The target is the hydroxyphenylacetyl-CoA thioesterase PaaI from Actinomycetota.

Target sequence: MYETDAAIHHLGIEILSVEEGLATVAMTVTNNMVNGHSVCHGGLVFTLADTAMAYASNSFGSMALAAGASIEFLRPAYSGQRIVATAMSPHVGRRTAYWDVTVTNPEGDTVAIFRGRTKVIDG

Starting binder: MTLAQAQKQYVTDHSAIAKRLRKTRAEWEEAKENGASKDEIIRLYNKYMAVKRELKSLRKSYAKRYEKLIEKELEEAAQ

Predicted structure:
């Protein structure tokens, strides 16, 4: 279980569901998240995806930390849009797990594809 | 089928199994705490483990499909 995370509260990130190896989180893009083209800053999209991975990886009762990640930005997210990140894993090892996180917009289109790796630290 | 559609279907399937996983685990743990018979504890453990295997199978069945859909999305974005 995570302590209160000031970043997720500041960004308005909502935890929609957490299950063993699966987490869904969301945020609404606000005017203070966009660049000069009214597009959500990529770093904030990354933060949403990373949050999904953090909750999914810690859903097994052990502490897990991010060990690496990459992201591909496929479509912009605009102010007013609710974007959803879903983290799932094709393989959860004893100490290392790999995560696919997809960020989608309200139309169901892919905004970003995030791929991450976590490491269990309490073993 | 799109990546987003596959994800939505996976979340639905996963949530149904996860609900049963939590229920069967709770039943097994409660039986242990309440001192149920040896046979009853074994029966509940086996029930719980069967659901756990279903979840592992679900992850494997989606893994290859998900990878192909990701590749498709990335190829389309590169055009």
């Amino acid at each position: 279980m995570y302590e209160t995370d000031a970043a997720i509260h500041h960004l308005g990130i909502e935890i929609l569901s957490v299950e063993e190896g699966l987490a869904t989180v969301a945020m609404t893009v606000t005017n203070n998240m966009v660049n000069g083209h009214s597009v959500c800053h990529g770093g904030l999209v990354f933060t949403l995806a990373d949050t999904a991975m953090a909750y999914a990886s810690n859903s097994f009762g052990s502490m897990a930390l991010a060990a690496g990640a990459s992201i591909e930005f496929l479509r912009p997210a605009y102010s007013g849009q609710r974007i959803v990140a879903t983290a799932m894993s094709p393989h959860v090892g004893r100490r290392t797990a790999y995560w696919d996180v997809t960020v989608t917009n309200p139309e169901g289109d892919t905004v970003a594809i995030f791929r991450g790796r976590t490491k269990v630290i309490d073993g | 089928m799109t990546l987003a559609q596959a994800q939505k279907q996976y979340v639905t399937d996963h949530s149904a199994i996860a609900k049963r996983l939590r229920k069967t685990r709770a039943e097994w743990e409660e039986a242990k705490e309440n001192g149920a018979s040896k046979d009853e504890i074994i029966r509940l453990y086996n029930k719980y483990m069967a659901v756990k295997r279903e979840l592992k199978s679900l992850r494997k069945s989606y893994a290859k499909r998900y990878e192909k859909l990701i590749e498709k999305e990335l190829e389309e974005a590169a055009q």

Every structure and every change in binding described here is computed rather than measured.

## Candidate 1

Problem: What do A4Y, Y10F and A63W do to the starting binder, our first template?

Solution: They are predicted to weaken binding. In helix 1, Y4 settles against target T104 and G108, while F10 keeps target M88 but loses L22. In helix 2, W63 reaches target D100 as well as P90. However, binder L3 leaves target T102 and I113, and binder Q7 loses its hydrogen bond to target T86, so the added bulk may unseat helix 1.

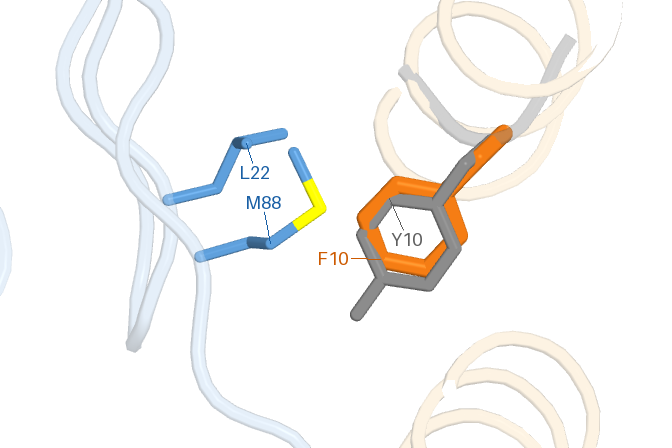
Y10F beside target L22 and M88, with the old side chain gray, the new one orange and target residues blue. The close-ups each come from a single predicted structure, whose polar contacts are dashed; the text goes by what most predictions agree on, which may be fewer bonds.

## Candidate 2

Problem: How does the template respond to K60Q and I70L in helix 2?

Solution: Predicted affinity is lower. Neither residue at binder position 60 holds a contact. L70 retains target I113 and adds R115, yet binder L3 loses target T102 and binder Q7 its bond to target T86. Leucine's different branching might shift the fit.

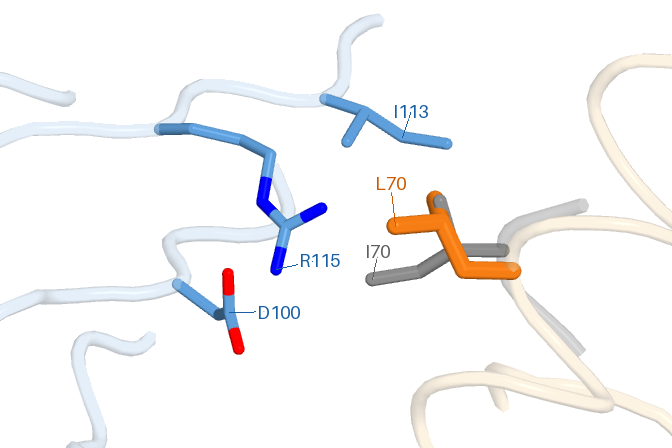
I70L with target D100, I113 and R115.

## Candidate 3

Problem: What follows from Q7R, Y10R and L74V?

Solution: This candidate is predicted to bind worse, and its placement is uncertain. In the template, binder Q7 hydrogen-bonds to target T86 and T102, Y10 covers target L22 and M88, and binder L74 meets target E72. Two arginines may suit the uncharged patch under helix 1 poorly.

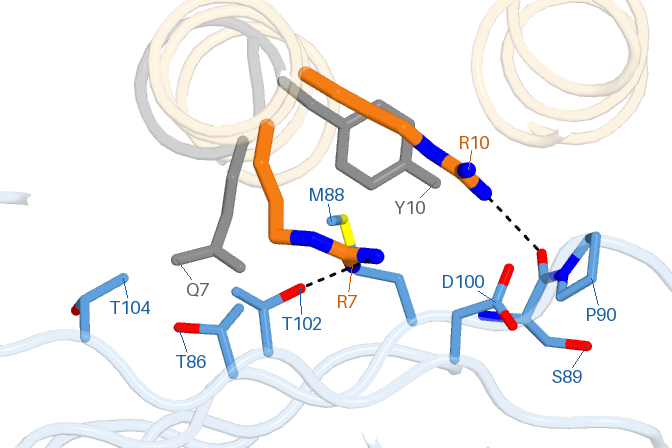
Q7R and Y10R near target T86, M88 and T102.

## Candidate 4

Problem: How do L3D, A18L and R59N fare together?

Solution: Predicted affinity is far lower, and no reliable complex emerges. Aspartate puts a charge where binder L3 lay against target T102 and I113, and leucine crowds the position facing target E19. Asparagine may be too short to replace binder R59's hydrogen bond to the target E20 backbone.

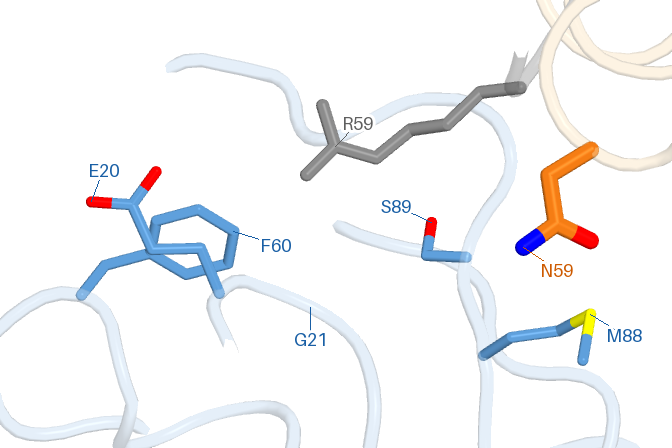
R59N near target E20 and G21.

## Candidate 5

Problem: What is the effect of H14Y, Y62F and E76K?

Solution: They are predicted to strengthen binding, and this becomes the template. Y14 gives up histidine's hydrogen bond to target E19 but keeps the one to the E20 backbone, spreading its ring over E19, E20 and L22. F62 gains a nonpolar contact with target M88, while K76 has no steady partner. Binder R22 also forms a salt bridge with target E19, though binder Q7 loses several contacts. Better aromatic packing is a plausible explanation, but no substitution is isolated.

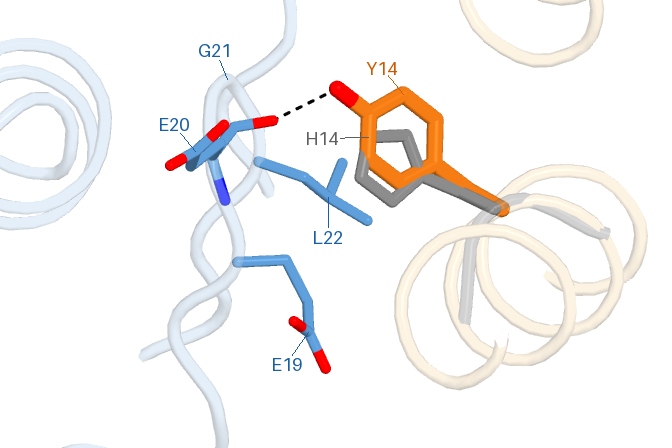
H14Y with target E19, E20, G21 and L22.

## Candidate 6

Problem: What happens with L3F, A18E and L74Y?

Solution: The candidate is predicted to bind far worse. F3 keeps target T102 but loses I113, and Y74 extends from target E72 to target L74 and I113. E18 brings negative charge beside target E19 and E20, and repulsion may outweigh its new backbone hydrogen bond. The binder also loses R22's salt bridge and Y66's hydrogen bond to target T102.

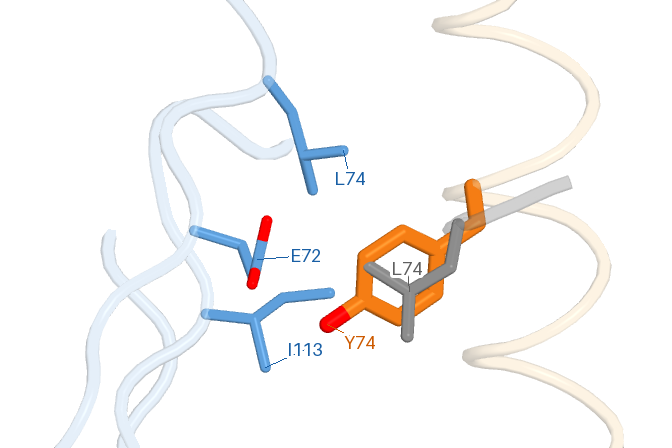
L74Y with target E72, L74 and I113.

## Candidate 7

Problem: How do V11A, R53K and I70L compare with the template?

Solution: Predicted affinity is lower. Alanine only grazes target L22, which valine covered, suggesting lost nonpolar packing. Binder position 53 stays unengaged, and L70 keeps target I113. As in the earlier I70L candidate, binder L3 loses target T102.

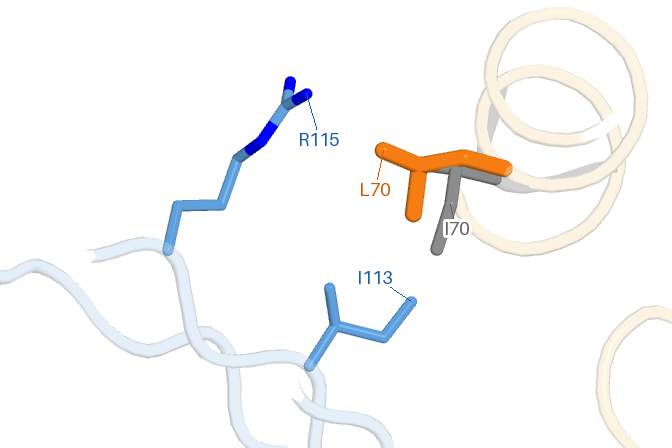
I70L beside target I113 and R115.

## Candidate 8

Problem: What comes of V11Q, Y14W and R22K, all in helix 1?

Solution: They are predicted to weaken binding greatly, leaving the binder's position unresolved. All three replace residues that grip the target between E19 and L22. Glutamine is more polar than valine, tryptophan may fit tyrosine's site poorly, and lysine may not reproduce arginine's salt bridge with target E19.

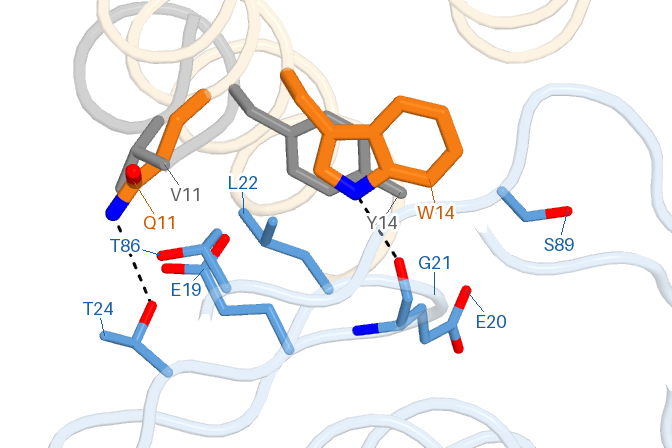
Y14W and V11Q near target E19, E20, L22 and T24.

## Candidate 9

Problem: How do A63R and Y66L in helix 2 affect binding?

Solution: The pair is predicted to bind worse. R63 meets target P90, as alanine did, without finding a charged partner. L66 still rests on target M88 and D100 but has no hydroxyl to bond with T102. That loss may matter, although binder Q7 regains some packing.

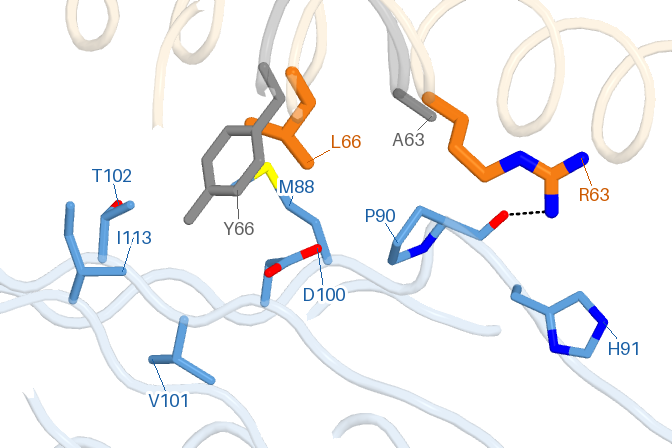
Y66L and A63R near target M88, P90, D100 and T102.

## Candidate 10

Problem: What do L3N, Y14F and L74I change?

Solution: They are predicted to weaken binding. Small, polar N3 only brushes target T102 and I113, where leucine sat firmly. F14 keeps target E19 and L22 but loses E20, including the backbone hydrogen bond, presumably for want of a hydroxyl. I74 no longer engages target E72.

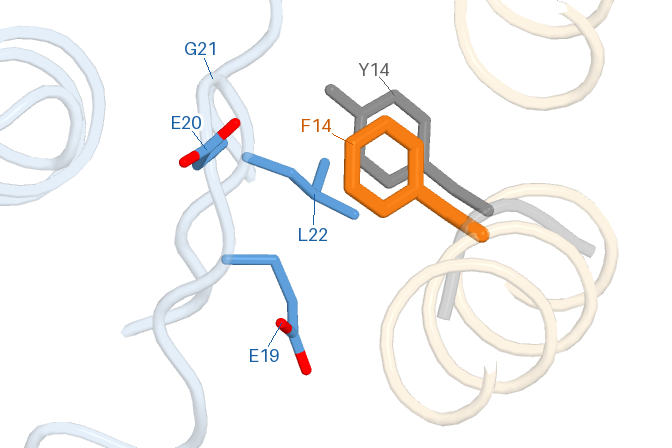
Y14F with target E19, E20, G21 and L22.

## Candidate 11

Problem: What results from L3I, V11K and A18K in helix 1?

Solution: Predicted affinity is much lower, with no dependable binding geometry. Isoleucine alters the shape presented to target T102 and I113, while lysines replace the small residues facing target L22 and E19. K18 might be expected to suit that glutamate, so the template's contacts do not explain the result.

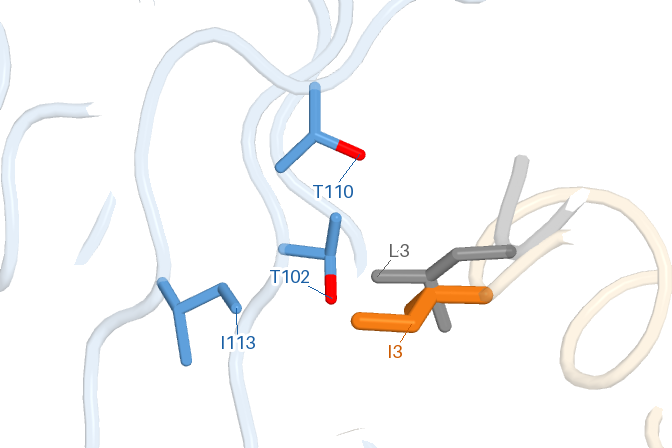
L3I near target T102, T110 and I113.

## Candidate 12

Problem: How does the binder fare with Y10T and L74W?

Solution: It is predicted to bind much worse and cannot be placed with confidence. Threonine removes the ring that covered target M88, and tryptophan adds considerable bulk beside target E72. Either a gap or crowding could be responsible.

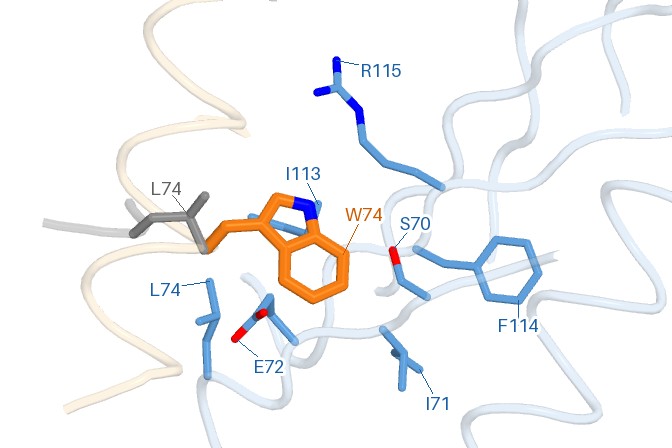
L74W laid onto the template's pose, near target E72, L74, I113 and R115.

## Candidate 13

Problem: What is the outcome of V11K with L74R?

Solution: Predicted affinity is higher, making this the template. K11 trades valine's contact with target L22 for packing and a hydrogen bond at target T86. R74 turns a simple contact with target E72 into a salt bridge, though it also approaches the positive target R115. These polar pairings plausibly outweigh small packing losses at binder L3 and Q7. V11K also appeared in candidate 11, so its companions evidently matter.

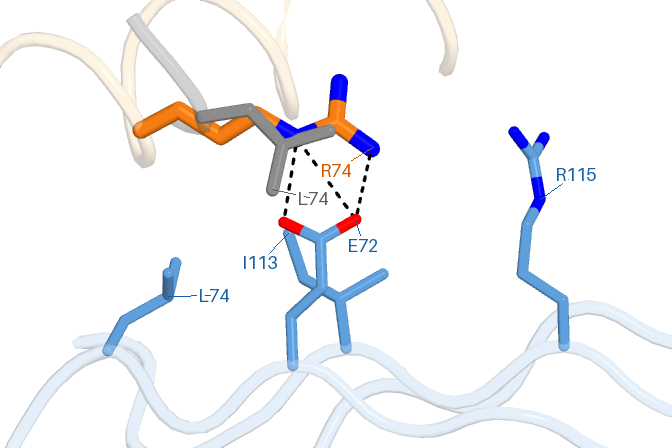
L74R with target E72, L74, I113 and R115.

## Candidate 14

Problem: What do T2N, A18D and K60Q do?

Solution: They are predicted to weaken binding. N2, in the binder's opening loop, has no steady contact, and Q60 only skims target P90 and H91. D18 sets a carboxylate near target E19, and binder R22's salt bridge there disappears, though binder S15 gains a hydrogen bond. The parallel with A18E suggests charge repulsion.

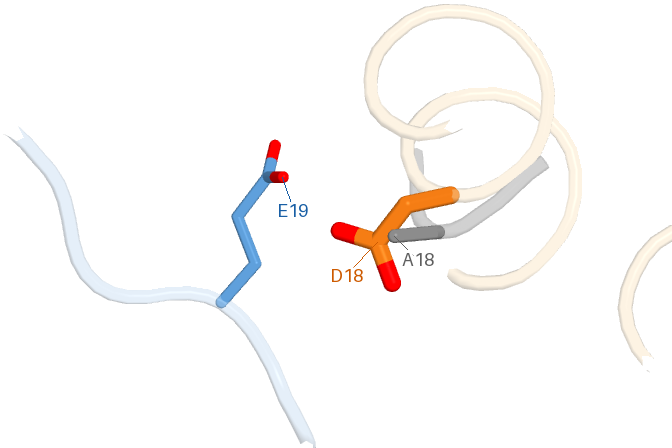
A18D beside target E19.

## Candidate 15

Problem: How do Y10F, Y14L and E73I perform?

Solution: The candidate is predicted to bind far worse, and its docking is uncertain. F10 retains a ring for target M88, but L14 cannot make tyrosine's bond to the target E20 backbone, nor I73 glutamate's bond to target T110. Losing polar anchors on both helices may be the cause.

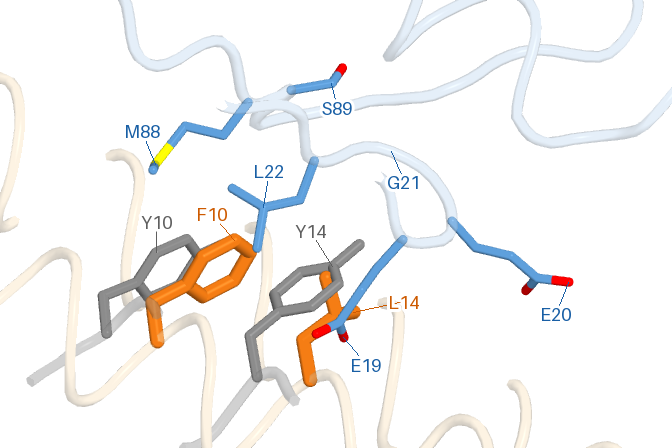
Y14L and Y10F near target E19, E20, L22 and M88.

## Candidate 16

Problem: What follows from Q7L, K56D and R65K?

Solution: This candidate is predicted to bind better and becomes the template. L7 replaces glutamine's hydrogen bond to target T102 with packing, which suits threonine's methyl group. Binder L3 regains target T102, and binder S15 bonds to target E19. D56 only grazes target V92 and K65 has no lasting contact, so Q7L is the likeliest contributor, though it is not tested alone.

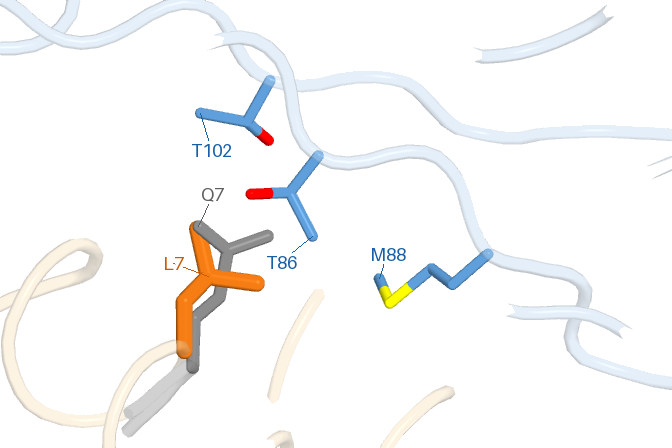
Q7L with target T86, M88 and T102.

## Candidate 17

Problem: What happens with Y14W, Y66R and A77S?

Solution: Predicted affinity is far lower. R66 gains a salt bridge with target D100 and bonds to T102 and the V101 backbone, but abandons M88. W14 lies across target E19, E20 and L22 without tyrosine's backbone hydrogen bond. S77 keeps alanine's contact with target L74. The new polar links apparently cannot replace what the two tyrosines provide.

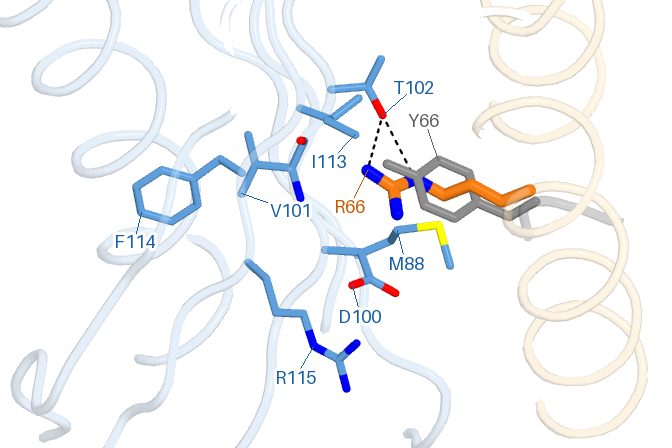
Y66R near target M88, D100, V101 and T102.

## Candidate 18

Problem: How do L3Y, K11P and K76A affect the template?

Solution: They are predicted to weaken binding sharply. Y3 loses leucine's hold on target T102. P11 touches target L22 but gives up lysine's contacts with T24 and T86, and proline may distort helix 1. A76 removes a positive charge near target R75, but any relief appears insufficient.

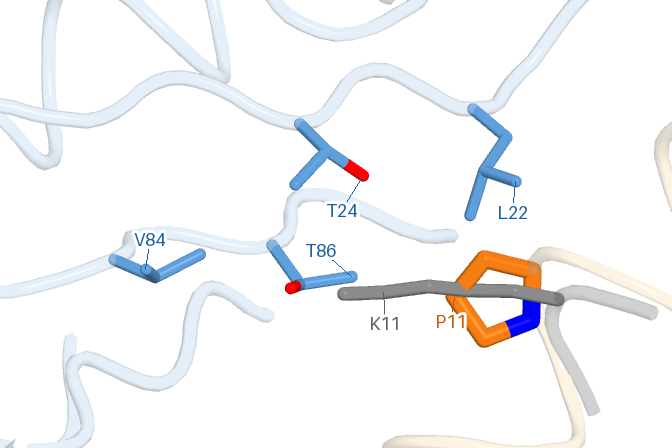
K11P with target L22, T24, V84 and T86.

## What the predictions favor

The best design is candidate 16, which is predicted to bind far better than the starting binder. It carries Q7L, K11 from V11K, H14Y, K56D, Y62F, R65K, L74R and E76K.

Final binder: MTLAQALKQYKTDYSAIAKRLRKTRAEWEEAKENGASKDEIIRLYNKYMAVKRELDSLRKSFAKKYEKLIEKEREKAAQ

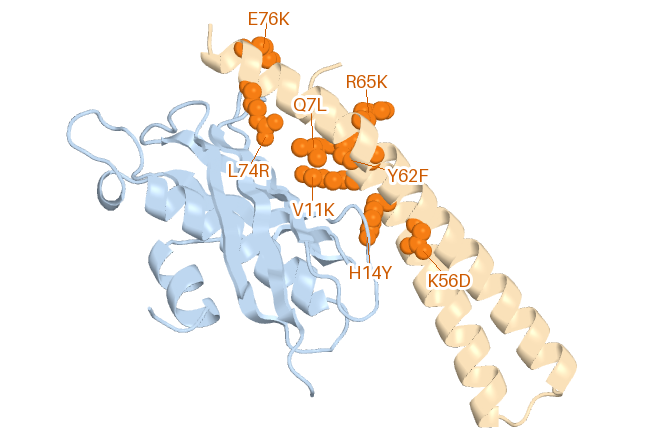
The final complex, with the target pale blue, the binder pale orange and side chains that differ from the start as orange spheres.

The predictions favor two helices covering the target's strands with nonpolar side chains. Binder L3 and L7 rest on target T102, and binder I70 on target I113. Aromatic rings at binder positions 10, 62 and 66 surround target M88, and small A63 meets target P90.

Hydrogen bonds and charges secure the edges. Tyrosine is preferred at binder positions 14 and 66, where it both packs and bonds, to the target E20 backbone and T102 respectively. Binder K11 bonds to target T86. Binder arginines 22, 25 and 74 pair with target E19, E20 and E72, while binder E67 and E73 pair with target R115 and R75.

The predictions disfavor acids at binder position 18, replacements for L3 or the three interface tyrosines, leucine at 70, large aromatics at 74 and proline within helix 1. Since substitutions always come in groups, these preferences are inferences from recurring patterns and modelled contacts.